Designing a minibinder against an Acinetobacter HxlR-type protein

A lone tryptophan, next to a lysine at the start of a helix, is the landmark of this site on an HTH hxlR-type domain-containing protein from Acinetobacter. Beyond it stretches a largely nonpolar helical surface with glutamates at its edges. None of the binders here has been made or tested: structures and outcomes alike are computed.

Target sequence: MTTLQYEQNCSIMRFVGLFSGKWVLPIVYHLIEAKHPVRFNQLQKALAPIPQKELSKHLKLLEQHQLITKQIYPEVPPRVEYQITELGHTLQSAIQSLGSWMELYEKNMNEK

Starting binder, 63 residues: SDDDEDESAATAEMAGGIETLMKALAILFSGEGLSEEEKREAMRMAVKGWRKFEKWLRKKRKS

The two are predicted to dock like this:
């Protein structure tokens, strides 16, 4: 018996749970590649056909996990923008590594 | 317009792919009681879902 089995399951399952929504990754990637704050309407248009309720829910989740920030500008009417955080930006390399591994896995199984 | 509908359909397909990917990973990492056949199928689903996401990313970067 080892502690390694216990620790392996906890961290990975938290990642899977956090990203289980189908819109989380597209939102994160859009904000990473934008390299600037993005308005709600711009996000919704870029990710159509995402429903407004789904976008709002995912943005709240991402903010709660500190992967993005929300910025409110005191204009009339107020402008709300979202931006990737440093922590959120680190997801790019992790997800690229996972994708590369999955492509290698596919090659090893010999496509039929 | 037709361009907006094509982009929306591609985005919807990608989102479905991510859902498939994450469900497959959840099955694999729960780990309990899976046969070797179930593990293999879950991984095949994960690869399928990943490819839909990667295809969408390549389109976004070239546009």
């Amino acid at each position: 018996m080892t502690t390694l089995q216990y620790e392996q399951n906890c961290s990975i399952m938290r990642f899977v749970g956090l990203f289980s929504g189908k819109w989380v990754l597209p939102i994160v990637y859009h904000l990473i590649e934008a390299k600037h704050p993005v308005r709600f309407n711009q996000l919704q248009k870029a990710l159509a056909p995402i429903p407004q309720k789904e976008l709002s829910k995912h943005l709240k989740l991402l903010e709660q996990h500190q992967l993005i920030t929300k910025q409110i500008y005191p204009e009339v009417p107020p402008r709300v923008e979202y931006q990737i955080t440093e922590l959120g930006h680190t997801l790019q390399s992790a997800i690229q590594s996972l994708g590369s591994w999955m492509e290698l896995y596919e090659k090893n199984m010999n496509e039929k | 317009s037709d361009d907006d509908e094509d982009e929306s359909a591609a985005t919807a397909e990608m989102a479905g792919g991510i859902e498939t990917l994450m469900k497959a990973l959840a099955i694999l990492f729960s780990g309990e009681g899976l046969s070797e056949e179930e593990k293999r199928e879950a991984m095949r689903m994960a690869v399928k879902g990943w490819r839909k996401f990667e295809k969408w990313l390549r389109k976004k970067r070239k546009s």

The binder lays two helices on the site. The first crosses the target's Trp23, Lys22 and Pro26, and the second meets the target's Tyr29 and the helix carrying Gly99 and Met102. Each mutant is built on the running best and compared with it.

Problem: Should we worry that L57I might harm binding?

Solution: No, it is predicted to enhance it, and this mutant becomes the running best. Position 57, in the binder's second helix, rests against target Tyr29 with either side chain. Binder Arg61 gains a hydrogen bond to that tyrosine, while binder Met22 loses touch with target Leu25. Isoleucine branches closer to the backbone than leucine, which may subtly improve the fit around the ring.

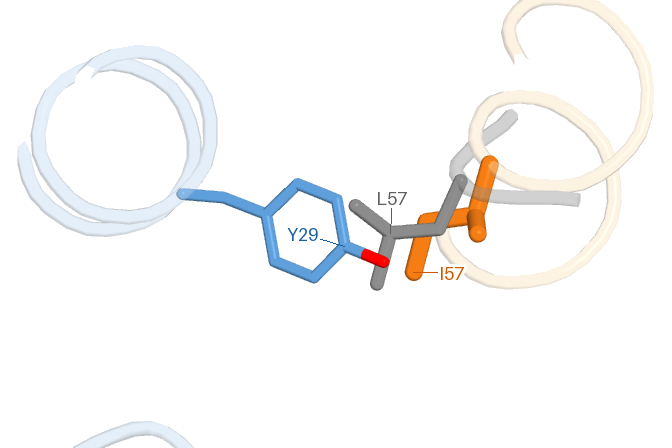
L57I beside target Tyr29, with the old side chain in gray, the new one in orange and the target in blue. In every panel, a dashed line is a polar contact in that particular model; some don't hold up in repeat predictions, and the text doesn't count them.

Problem: Is M14F likely to hurt the interaction with the target?

Solution: Yes, it is predicted to hurt badly, so Met14 stays. This first-helix methionine lies against target Pro26, and with phenylalanine the binder cannot be placed reliably. A rigid ring may not fit where a flexible chain does, though there are no new contacts to confirm that.

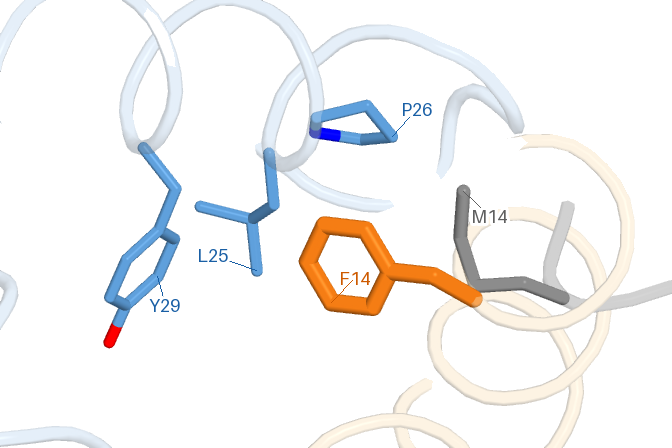
M14F with target Leu25, Pro26 and Tyr29.

Problem: Does binding get worse or better with T11N?

Solution: Better, by prediction, and the edit is carried forward. In the first helix, binder Thr11 touches target Trp23, Leu47, Ala48 and Pro49. Asn11 still packs against Trp23 and Leu47 and adds hydrogen bonds to the backbone of target Ala46 and Ala48. Backbone groups are often free where a helix ends, as the target's does here, and the amide probably helps by reaching them.

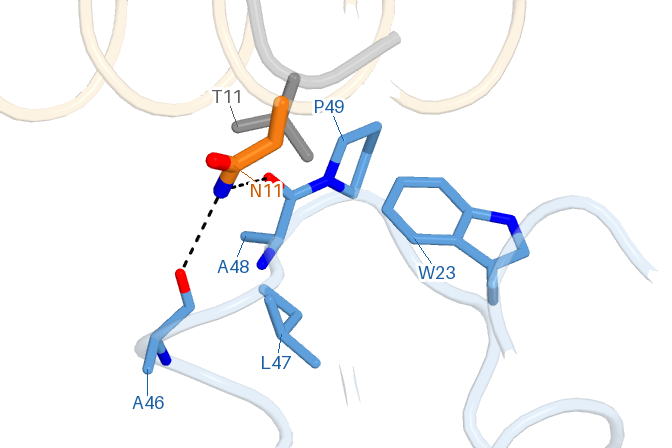
T11N with target Trp23 and the stretch from Ala46 to Pro49.

Problem: Is the S8R/W50M mutant predicted to bind more strongly?

Solution: Yes, its modelled binding is stronger, and both edits join the running best. In the first helix, Ser8 only grazes target Ala48 and Pro49, whereas the longer Arg8 lies against them. In the second, Met50 keeps the tryptophan's contacts with target Gly99 and Met102 and trades Ile95 for Leu98. Binder Arg51 picks up a salt bridge to target Glu103, and binder Ile18 leaves target Leu25. Extra reach at 8 or flexibility at 50 could explain the gain, but their effects cannot be separated.

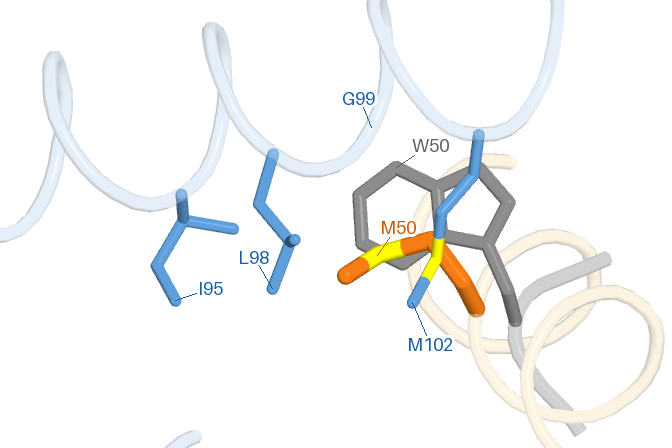
W50M with target Ile95, Leu98, Gly99 and Met102.

Problem: How would you characterise the effect of E7K/E54M on binding?

Solution: Favourable: predicted binding improves, and both edits are kept. Binder Glu54, in the second helix, sits near the like charge of target Glu103. Met54 removes that pairing and settles on target Gly99. In the first helix, Lys7 makes a fuller contact with target Ala46 than Glu7 does. Binder Arg58 now pairs with target Glu103, while binder Arg51 switches from that glutamate to Glu106. Relief of repulsion is a plausible cause, though neither edit is tried alone.

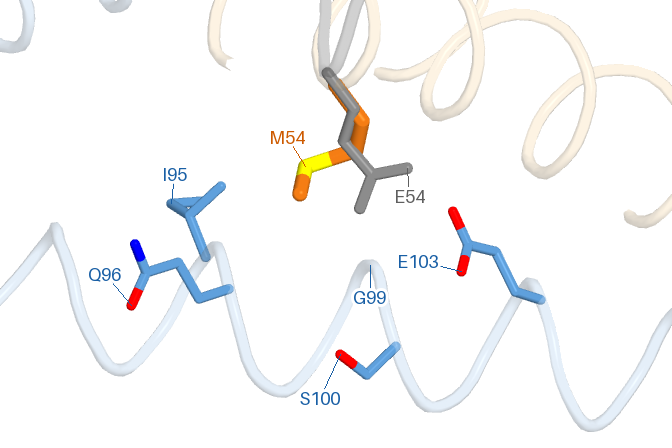
E54M with target Ile95, Gln96, Gly99, Ser100 and Glu103.

Problem: Would N11A/I57L count as an affinity-maturing change?

Solution: No, predicted affinity erodes sharply, and the running best keeps Asn11 and Ile57. No dependable bound arrangement emerges. Alanine cannot make the asparagine's side-chain hydrogen bonds to target Ala46 and Ala48, and leucine undoes the earlier edit beside target Tyr29. Both may contribute, in unknown shares.

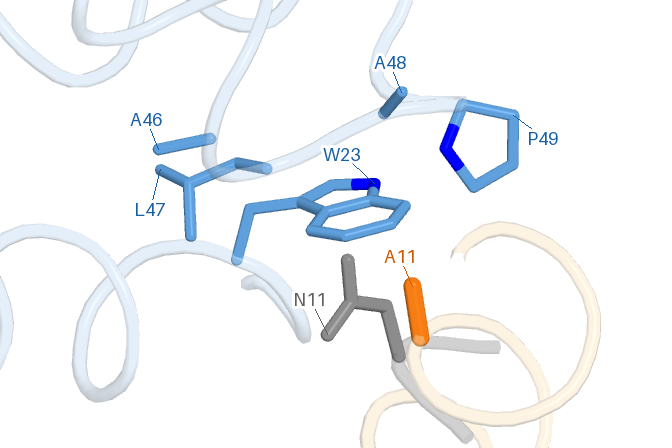
N11A with target Trp23, Ala46, Leu47, Ala48 and Pro49.

Problem: Is there reason to worry about binding with E19M/F29I?

Solution: Yes, binding is predicted to worsen, and the pair is dropped. Both first-helix positions keep their partners: target Lys22 for position 19, and target Ile12 and Met13 for position 29. Binder Leu25, however, loses target Val16. Removing a negative charge near a lysine could be costly, as could shrinking an aromatic ring to isoleucine on a nonpolar patch.

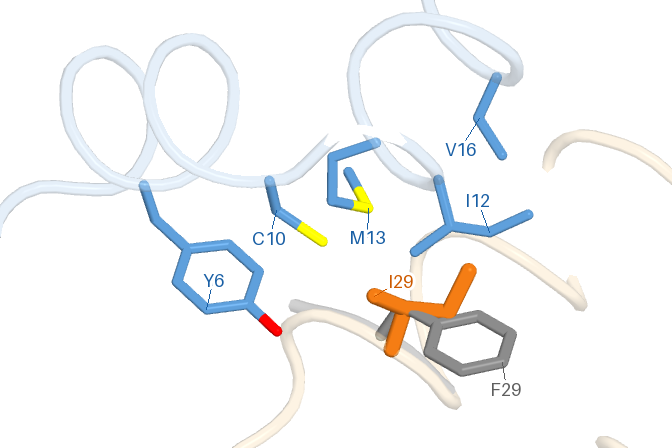
F29I with target Tyr6, Cys10, Ile12, Met13 and Val16.

Problem: Would you expect V47L/M50Y to hurt the interaction?

Solution: Yes, the computed interaction is weaker, so neither edit is kept. In the second helix, Val47 touches target Tyr105 and Glu106, while Leu47 exchanges Tyr105 for Met102 and Glu103. Binder Tyr50 keeps target Gly99 and Met102 but misses Leu98. Binder Phe53 and Met54 also part from target Ile95 and Gly99, respectively. The added bulk may disturb how the helices meet, but this mutant cannot show which edit is responsible.

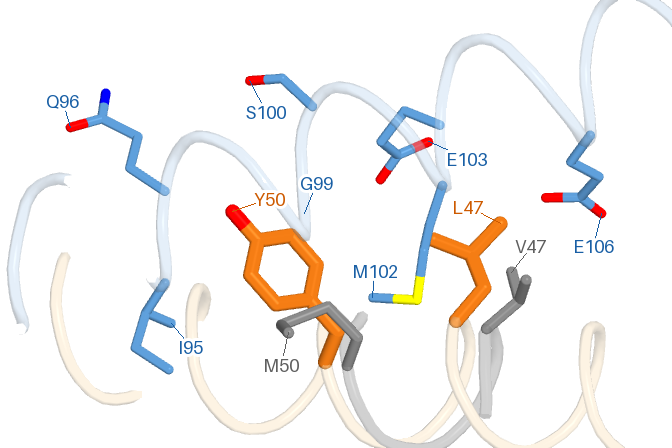
V47L/M50Y with target residues including Ile95, Gly99, Met102, Glu103 and Glu106.

Problem: Is binding better or worse with M50Y alone?

Solution: Worse, according to the prediction, so Met50 remains. The tyrosine again misses target Leu98, touching Glu103 instead. Binder Met43 and Val47 gain contact with target Met102, but binder Phe53, Met22 and Leu25 lose target Ile95, Phe15 and Val16, respectively. A slender, flexible chain seems to suit this spot better than a stiff ring, which also fits the earlier replacement of tryptophan.

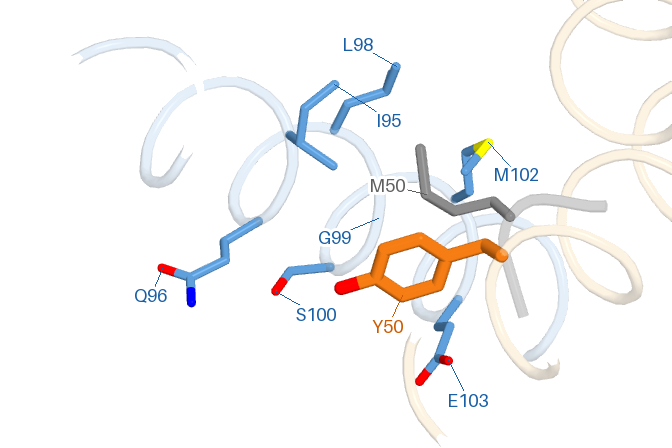
M50Y with target residues including Ile95, Leu98, Gly99, Met102 and Glu103.

Problem: Is the I57P mutant expected to bind more strongly?

Solution: No, it is predicted to bind far more weakly and is discarded. Ile57 leans on target Tyr29, whereas Pro57 makes no lasting contact. Binder Phe53 loses target Leu25, binder Met54 loses target Gly99, and the salt bridge from binder Arg58 to target Glu103 goes too. Proline lacks the backbone hydrogen a helix needs, so it probably distorts this part of the second helix.

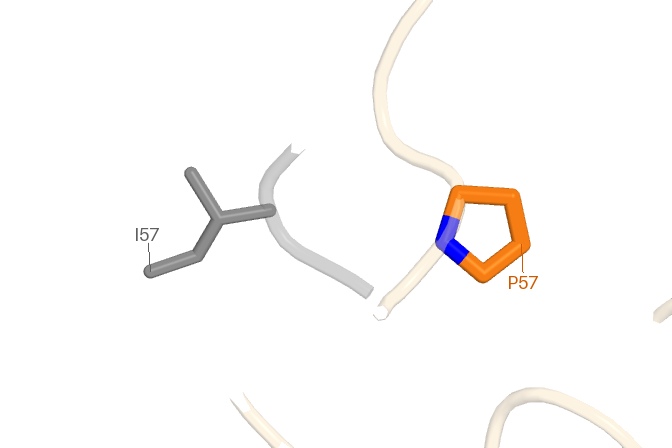
I57P, with the old binder laid onto the new pose and no target residue near enough to draw.

Problem: How would you describe the effect of E32L/I57V on binding?

Solution: Unfavourable: modelled binding suffers, and the running best stands. Position 32, in the binder's loop, has no persistent target contact before or after. Val57 still touches target Tyr29, but binder Met54 slips off target Gly99. Valine branches like isoleucine yet is a carbon smaller, so it may fill the space less well. An indirect cost from the loop edit is also possible.

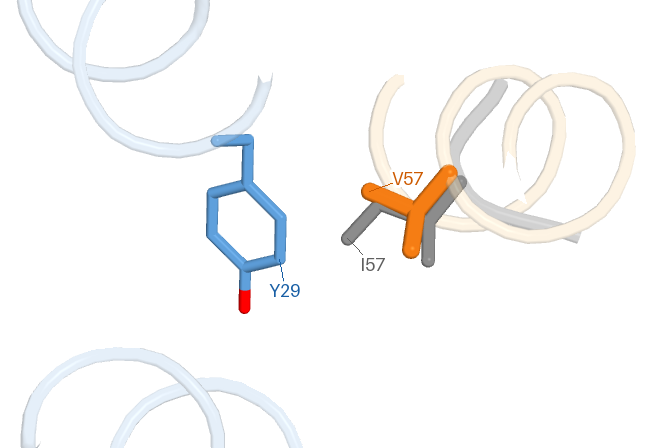
I57V beside target Tyr29.

Problem: Would M22I be considered an affinity-maturing edit?

Solution: No, it lowers predicted affinity, and Met22 is retained. From the first helix, this methionine spans target Phe15, Val16, Phe19 and Ser20. Isoleucine reaches only Phe19 and Ser20, and binder Leu25 also loses target Val16. Being nonpolar is apparently not enough here, as the patch seems to need methionine's length.

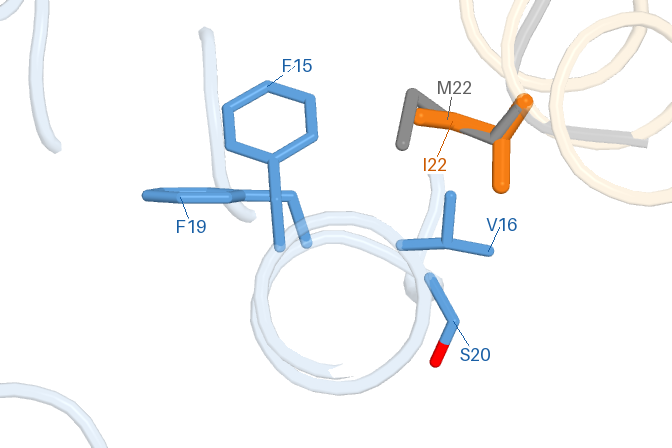
M22I with target Phe15, Val16, Phe19 and Ser20.

Problem: Should we be concerned that A26K might harm binding?

Solution: No, it leaves predicted binding about the same, and it is not adopted. Ala26, in the first helix, just brushes target Met13 and Val16, while Lys26 rests against Val16. Binder Ser30 gains contact with target Met13, but binder Met22 loses target Phe15. The gains and the loss may roughly cancel.

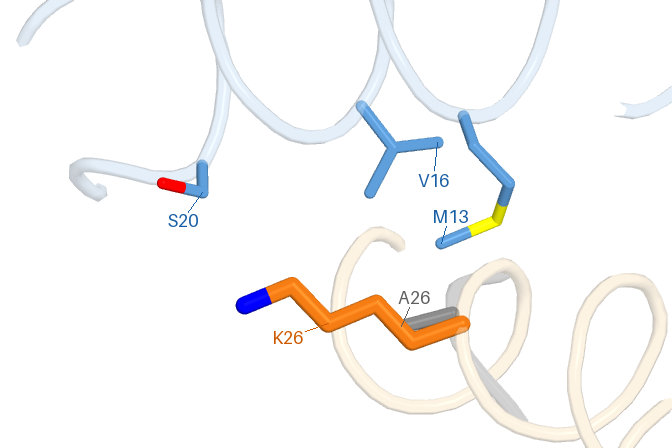
A26K with target Met13, Val16 and Ser20.

Problem: Is D2S likely to weaken the interaction?

Solution: No, the computed interaction stays much the same, and the running best is unchanged. Neither side chain engages the target from this position at the start of the first helix. The salt bridge from binder Arg61 to target Glu33 disappears, for reasons the contacts do not explain.

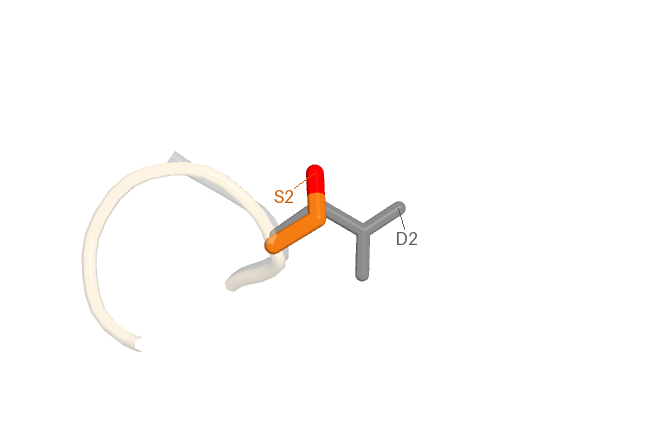
D2S, with no target residue close enough to be drawn.

Problem: Does S30G/M50Y make binding worse or better?

Solution: Worse, as modelled, so both edits are set aside. Loop position 30 only skims target Met13, whether serine or glycine. Tyr50 once more swaps target Leu98 for Glu103. Despite some gains nearby, binder Phe53, Met54 and Arg58 lose target Ile95, Gly99 and Glu103, respectively. Since M50Y is unfavourable alone, it is the likelier cause.

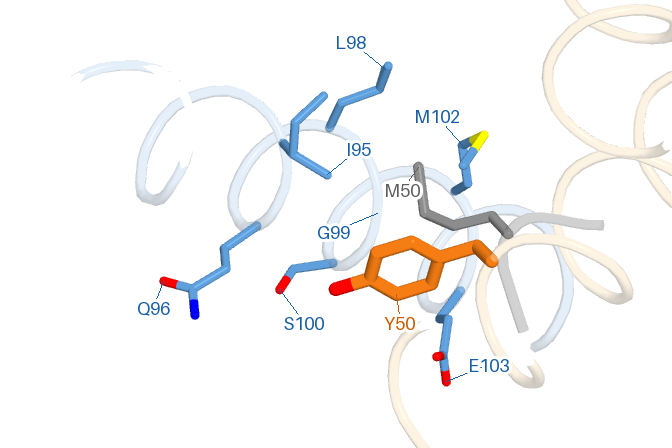
M50Y with the target helix around Ile95, Leu98, Gly99, Met102 and Glu103.

Problem: Is M22R predicted to strengthen binding?

Solution: No, predicted binding is far weaker, and the edit is rejected. The binder no longer finds a trustworthy position on the target. Arginine has the length that isoleucine lacks, but it would bring a charge against target Phe15, Val16 and Phe19, where Met22 sits. Burying that charge is probably too costly.

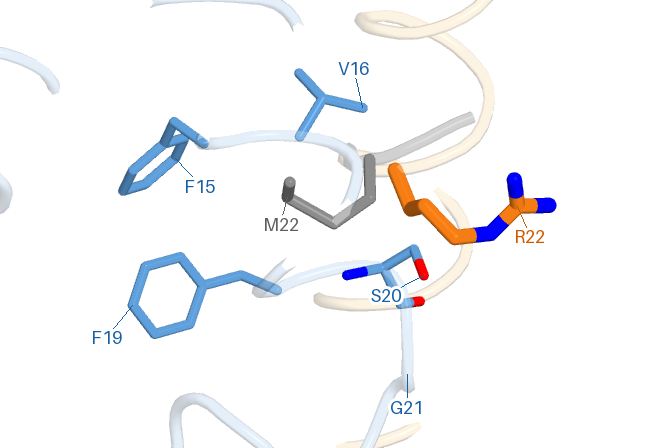
M22R laid onto the earlier design's pose, with target Phe15, Val16, Phe19, Ser20 and Gly21.

The best design overall is E7K/S8R/T11N/W50M/E54M/L57I. It is predicted to bind far better than the start, and its interface is modelled with confidence.

Final sequence: SDDDEDKRAANAEMAGGIETLMKALAILFSGEGLSEEEKREAMRMAVKGMRKFMKWIRKKRKS

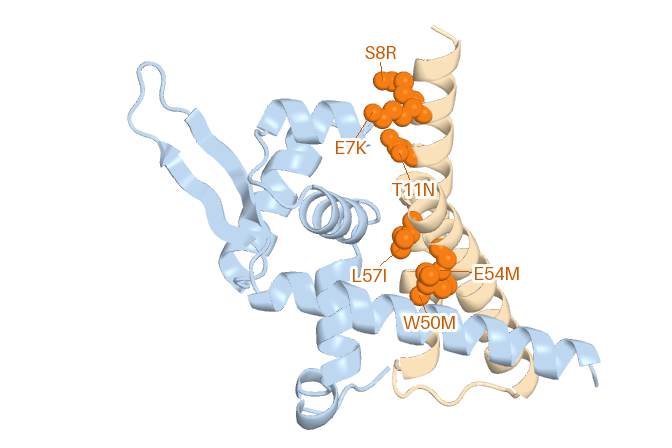
The whole final complex, with the target in pale blue, the binder in pale orange and side chains that differ from the start as orange spheres.

On the binder's first helix, the predictions favour asparagine at 11, which packs by target Trp23 and hydrogen bonds to the backbone of target Ala46 and Ala48. They favour flexible, nonpolar methionines at 14, against target Pro26, and at 22, across target Phe15, Val16 and Phe19. Binder Glu19 and Phe29 fare better than the replacement pair tried.

On the second helix, they favour isoleucine at 57 against target Tyr29 and methionine at 50 reaching target Leu98. Binder Met54 covers target Gly99, while binder Arg51 and Arg58 pair with target Glu106 and Glu103. Support for Met54, like that for the long side chains of Lys7 and Arg8 on the first helix, comes only from paired edits.

The predictions argue against phenylalanine at 14, tyrosine at 50, a shorter or positively charged side chain at 22, and proline at 57, and more tentatively against an acid facing target Glu103. Overall, they favour a binder with unbroken helices, pliable nonpolar side chains at the centre of the interface, and polar groups matched to the exposed backbone and glutamates at its rim.